Engineer: The target is the laminin IV type A domain of Caenorhabditis elegans laminin subunit alpha lam-3: QSDLVWQQMYAEDRRAVFQEPWEFYTKKHNINLLREKPSHFNSYPTDATPLYWPLPSTMLGDRTASYNGFLRFKIWNEDNRRGLHGIRPDQQYFRHFPQVIIFGNNRIELEHIPMEINDDGIYKIRLHESEWRVRHSPELTLTRKQMMVALQDTQGIYIRGTYTYPARGDAINIQEVSLDVAVPESKIVAGLSTTKAIGVEK

The starting design is a 68-residue minibinder: MEKGSLWEAILDLPDGPVYAIINVKGEDKIEVILLKDEENEVFTVTREELLELLEESKAVNKLQRINE

Here is the predicted structure of the unmutated complex.
Amino acid sequence: QSDLVWQQMYAEDRRAVFQEPWEFYTKKHNINLLREKPSHFNSYPTDATPLYWPLPSTMLGDRTASYNGFLRFKIWNEDNRRGLHGIRPDQQYFRHFPQVIIFGNNRIELEHIPMEINDDGIYKIRLHESEWRVRHSPELTLTRKQMMVALQDTQGIYIRGTYTYPARGDAINIQEVSLDVAVPESKIVAGLSTTKAIGVEK
Amino acid sequence: MEKGSLWEAILDLPDGPVYAIINVKGEDKIEVILLKDEENEVFTVTREELLELLEESKAVNKLQRINE
Repeated sequence: QSDLVWQQMYAEDRRAVFQEPWEFYTKKHNINLLREKPSHFNSYPTDATPLYWPLPSTMLGDRTASYNGFLRFKIWNEDNRRGLHGIRPDQQYFRHFPQVIIFGNNRIELEHIPMEINDDGIYKIRLHESEWRVRHSPELTLTRKQMMVALQDTQGIYIRGTYTYPARGDAINIQEVSLDVAVPESKIVAGLSTTKAIGVEK
Repeated sequence: MEKGSLWEAILDLPDGPVYAIINVKGEDKIEVILLKDEENEVFTVTREELLELLEESKAVNKLQRINE
């Protein structure tokens, strides 16, 4: 049982419809979100480029205390009140695009691509190097050092906002966005000496 | 150790070695993050407390900076 003290940071719920304002989110960080599609999906039009929501600046900066914690959010389509059910063919197309992108200092860019299609739209993504990779270099394994450097000065966190084939115009909601943040213990350390709380004193 | 630097070390603690991240946010605001299996322990220490920790855990010469 993990009884570690985590606090949650929250972002306001977001609603999007495929309209012109979405382009600003993808262009701010020069995000070219097109990855080379597998050949069997070449029938998708080129304007099916995913769009992304930026998390607010209050969730950026030094996020090292969020390491090994979770970024959580819920995504649902207004025409489908049970999350993402009923849009599975579109989900099969979008599964090759990142669900979350983190821009760190030193131009490090991390992405999380879910391994499975998520019909209920409930996401719980661990900020741990085993679940992420360097953006644009999917064959490179992410190291803990790279994860921590990205988290030390997080310059952007983006959640994918596109879940339907672009011609449909469905409204997508991103709700209940939270990020775990470990609470530093007091330097008084709850009646223990600093060295005993860290485990050093003789 | 300059503000904004990020370091790693293995600390020889009584319960065994523990991997640690040291995040220098200021001269008296240094966060030591002990990385355990599914949990983190975070402590805020001063520079003097950090040096004491490093000396007692035999890690003074084992600090490696991980951000450039």

How does it sit?

Analyst: All structures and outcomes here are computed predictions, with no laboratory measurement behind them. The binder lays its strands against the target. Binder L6 and I21 cover target M148, while binder E8 and K25 form salt bridges with target K145 and D62. Binder N23 hydrogen-bonds to target D62, T64 and Q152, and binder V42 pairs backbones with target E185.

Engineer: What do the binder mutations I21F and F43Y do?

Analyst: They are predicted to improve binding. On strand 2, F21 keeps isoleucine's contact with target M148 and adds R144, plausibly because a broad ring can span both side chains. On strand 4, Y43 stays against target E185 but trades A197 and I198 for I188. Either mutation could be responsible, and this candidate becomes the incumbent, the design to beat.

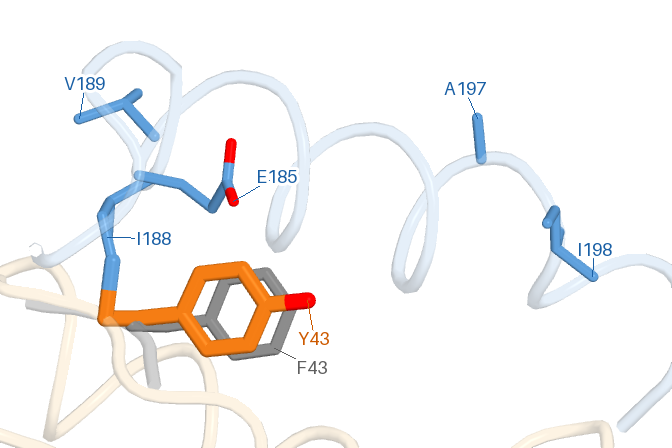
Binder F43Y, old side chain gray and new orange, is shown with target E185, I188, V189, A197 and I198 in blue. Dashes in these pictures mark polar contacts in a single prediction; only those that persist from model to model count as bonds in the text.

Engineer: What about L35V, E41Q and S57T?

Analyst: Predicted binding is slightly improved, and all three carry forward. The shorter V35 on strand 3 keeps target Y67 but loses R144, while the neighboring binder K36 backbone gains a hydrogen bond to target N68. Binder position 41 still has no stable partner, and T57 in the helix only grazes target V200. No clear cause stands out.

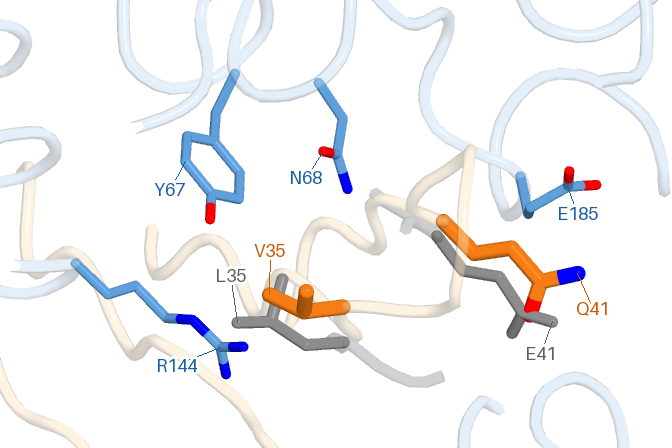
Binder L35V and E41Q appear with target Y67, N68, R144 and E185.

Engineer: And N23R, K25H and V35N?

Analyst: Predicted binding is greatly reduced, so the incumbent stays. The candidate cannot be placed reliably, leaving only the old contacts to reason from. Arginine may be too long for binder N23's hydrogen-bond network, mostly neutral histidine is a poor salt-bridge partner for target D62, and asparagine puts a polar group where valine met target Y67.

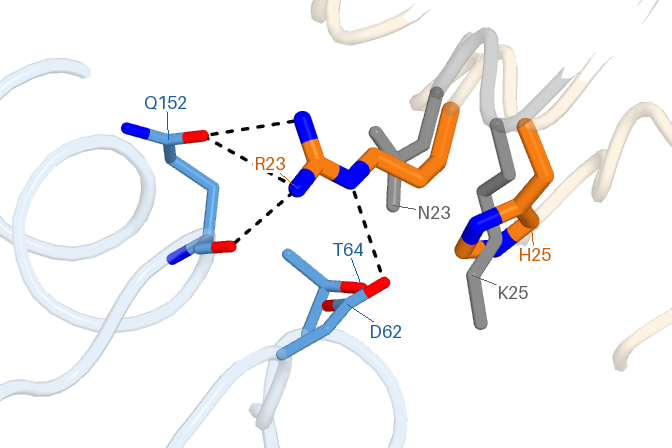
Binder N23R and K25H are shown with target D62, T64 and Q152.

Engineer: How do Q41H and Y43F fare?

Analyst: Predicted binding is essentially unchanged, and neither is kept. Unlike glutamine, H41 hydrogen-bonds to target E185 and touches K202. F43 still meets target I198 but loses the hydrogen bond that tyrosine makes to the target A197 backbone in the incumbent. Gains and losses may cancel.

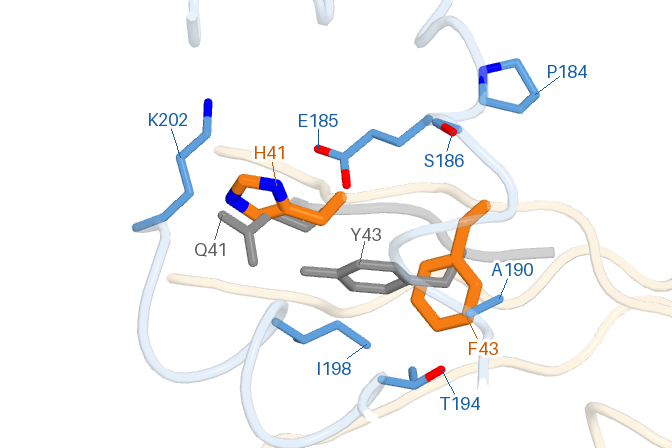
Binder Y43F and Q41H appear with target E185, A190, T194, I198 and K202.

Engineer: What happens with L6Y, Y19R and N40T?

Analyst: They are predicted to impair binding and are dropped. Binder Y19 rested against target R144, so arginine there brings two positive charges together, a likely penalty. On strand 1, Y6 trades target V149 for T64, while binder T40 hydrogen-bonds to target N68 instead of the Y67 backbone. The pose also shifts, making blame hard to assign.

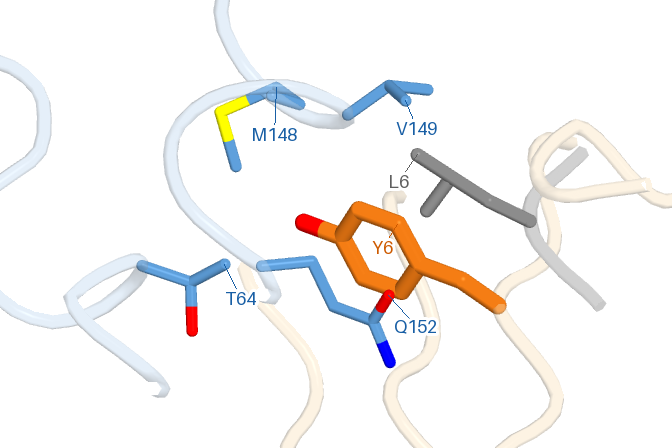
Binder L6Y is shown with target T64, M148, V149 and Q152.

Engineer: And L6Y alongside I66Y and N67M?

Analyst: Predicted binding is reduced, so the incumbent stands. The pose shifts and Y6 loses target M148. In the binder's terminal loop, Y66 replaces packing against target K145 and V149 with a hydrogen bond to K145, and M67 gives up the bond to target Q152. Both Y6 candidates suggest that leucine fits this helical patch better, though neither isolates it.

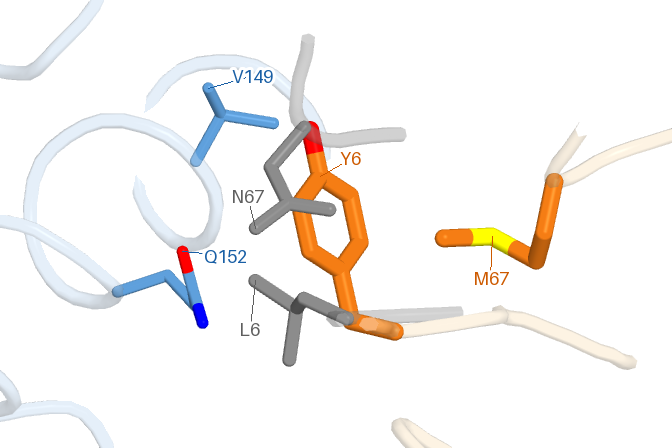
Binder L6Y and N67M appear with target V149 and Q152, with the old binder overlaid on the new pose.

Engineer: What do P14S, E39N and T44V do?

Analyst: They are predicted to improve binding slightly, giving a new incumbent. In a binder loop, S14 turns proline's packing into hydrogen bonds with the target G199 backbone; serine offers an amide hydrogen and a hydroxyl that proline lacks. Binder N39 bonds to target W6 in place of N68. V44 settles against target P184, which threonine only brushed, a reasonable match for that nonpolar ring.

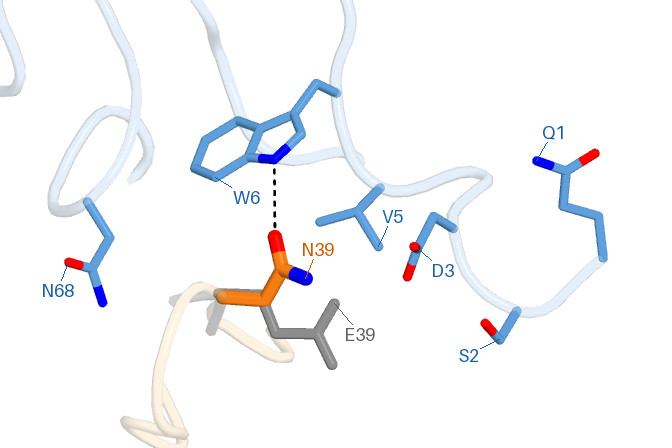
Binder E39N is shown with target Q1, S2, D3, V5, W6 and N68.

Engineer: How about V44L and E68H?

Analyst: They leave predicted binding about the same and are not adopted. Leucine only skims target P184, and the terminal H68 has less contact with target N106 than glutamate did. New contacts from binder E49 and L53 to target T194 and T195 may compensate.

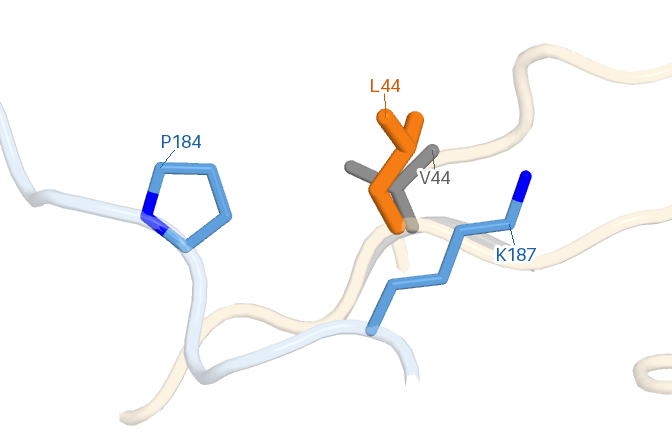
Binder V44L appears with target P184 and K187.

Engineer: And Y19E, N39E and N40T?

Analyst: Predicted binding is improved, and this candidate takes over. E19 replaces ring packing with a salt bridge to target R144, the charge pairing that arginine could not offer. Binder E39 loses the bond to target W6, while T40 keeps a bond to target N68 and trades Y67 for L4. Elsewhere, binder E31 gains target T64 and A65. The salt bridge is a plausible contributor, but it is not isolated.

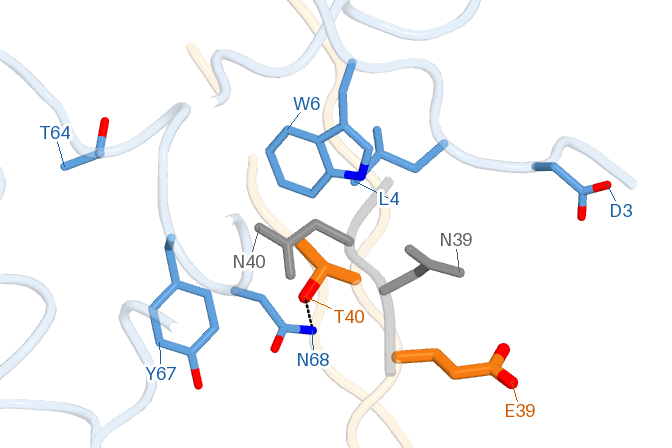
Binder N40T and N39E are shown with target L4, W6, T64, Y67 and N68.

Engineer: What comes of F21L, E31V and V44T?

Analyst: This set is predicted to impair binding and is discarded. L21 still reaches target R144 and M148, so the contacts reveal little there. On strand 3, V31 cannot make glutamate's hydrogen bond to target T64 and also loses A65. The more polar T44 loosens its contact with target P184.

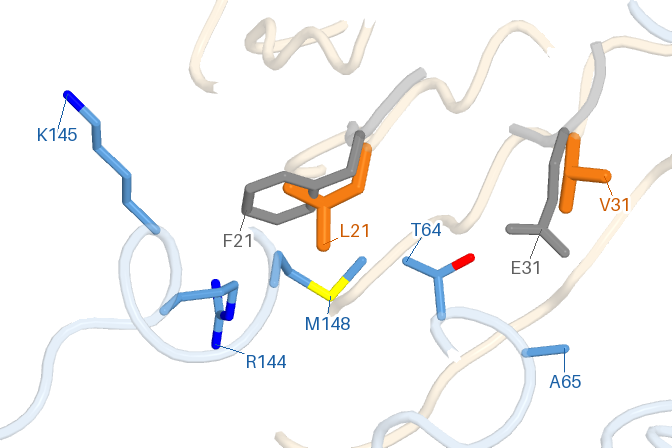
Binder F21L and E31V appear with target T64, A65, R144, K145 and M148.

Engineer: What about F21I, E31I and T40N?

Analyst: Predicted binding is sharply reduced, and the incumbent remains. I21 keeps target M148 but loses R144, I31 loses target T64 and A65, and N40 trades target L4 for Y67. The salt bridge from binder E8 to target K145 also disappears. The cost may come from weakening several neighboring strands' contacts at once.

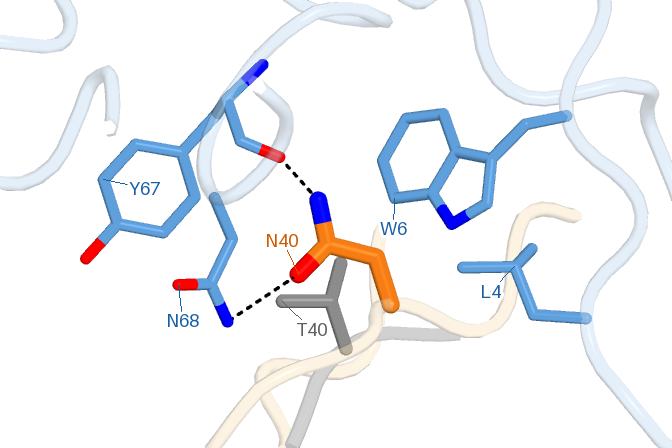
Binder T40N is shown with target L4, W6, Y67 and N68.

Engineer: How do E19D, V35W and E39H compare?

Analyst: Predicted binding is effectively unchanged, so none is retained. D19 preserves the salt bridge to target R144, suggesting that either acid serves. W35 reaches beyond target R144 to Y67, N68 and H128, and H39 moves from grazing target N68 to engaging Q1 and S2. Other contacts vanish, including binder L34 against target I198, which may offset these gains.

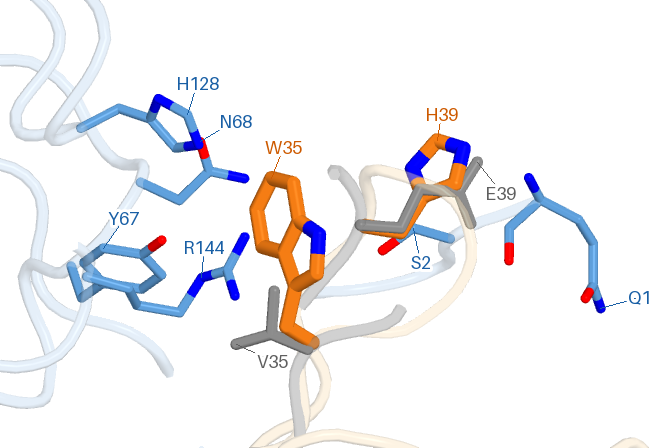
Binder V35W and E39H appear with target Q1, S2, Y67, N68, H128 and R144.

Engineer: And V35H with I66E?

Analyst: The pair is predicted to impair binding severely and is set aside. No trustworthy pose emerges. Binder V35 lay against target R144, and I66 against target K145 and V149, so both mutations put polar groups where nonpolar ones packed. That may be the problem, although glutamate could in principle pair with lysine.

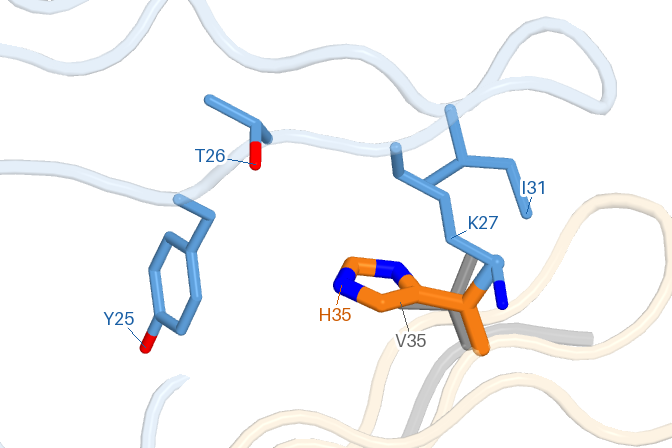
Binder V35H is shown with target Y25, T26, K27 and I31, with the old binder overlaid on the new pose.

Engineer: What do E19Y, E31V and V45Q do?

Analyst: Predicted binding is slightly reduced, so the incumbent holds. Y19 exchanges the salt bridge to target R144 for packing, V31 again loses target T64 and A65, and Q45 moves from target T194 to V200. The pose shifts, and new contacts from binder L13 and S14 to target L192 may cushion the losses.

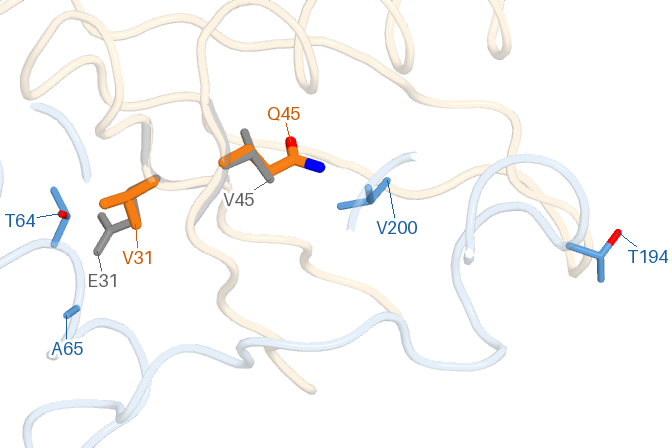
Binder E31V and V45Q appear with target T64, A65, T194 and V200.

Engineer: Which design is best overall?

Analyst: The incumbent, with P14S, Y19E, I21F, L35V, N40T, E41Q, F43Y, T44V and S57T. Its predicted binding is greatly improved over the start, and its interface is modelled confidently.

Its sequence is: MEKGSLWEAILDLSDGPVEAFINVKGEDKIEVILVKDEETQVYVVTREELLELLEETKAVNKLQRINE

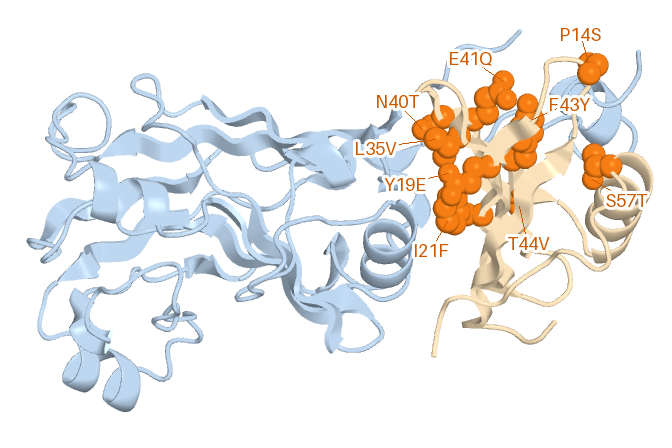
The final complex shows the target in pale blue and the binder in pale orange, with side chains that differ from the start as orange spheres.

Engineer: What does this target want from a binder?

Analyst: The predictions favor nonpolar cover for target M148 and V149, supplied by binder L6, F21, I33 and I66. Around that patch, they favor an acid at binder position 19 facing target R144, binder E8 facing target K145, and hydrogen-bonding side chains at binder 23 and 31 near target T64. Along the target's loops, binder V42 and S14 pair backbones with E185 and G199, while binder Y43 and V44 rest against target I198 and P184.

They disfavor candidates with arginine at binder position 19, tyrosine at 6, or valine or isoleucine at 31. Both candidates with asparagine or histidine at 35 lose a reliable pose, whereas leucine, valine and tryptophan are accommodated. Because the mutations come in groups, each single-position preference remains an inference.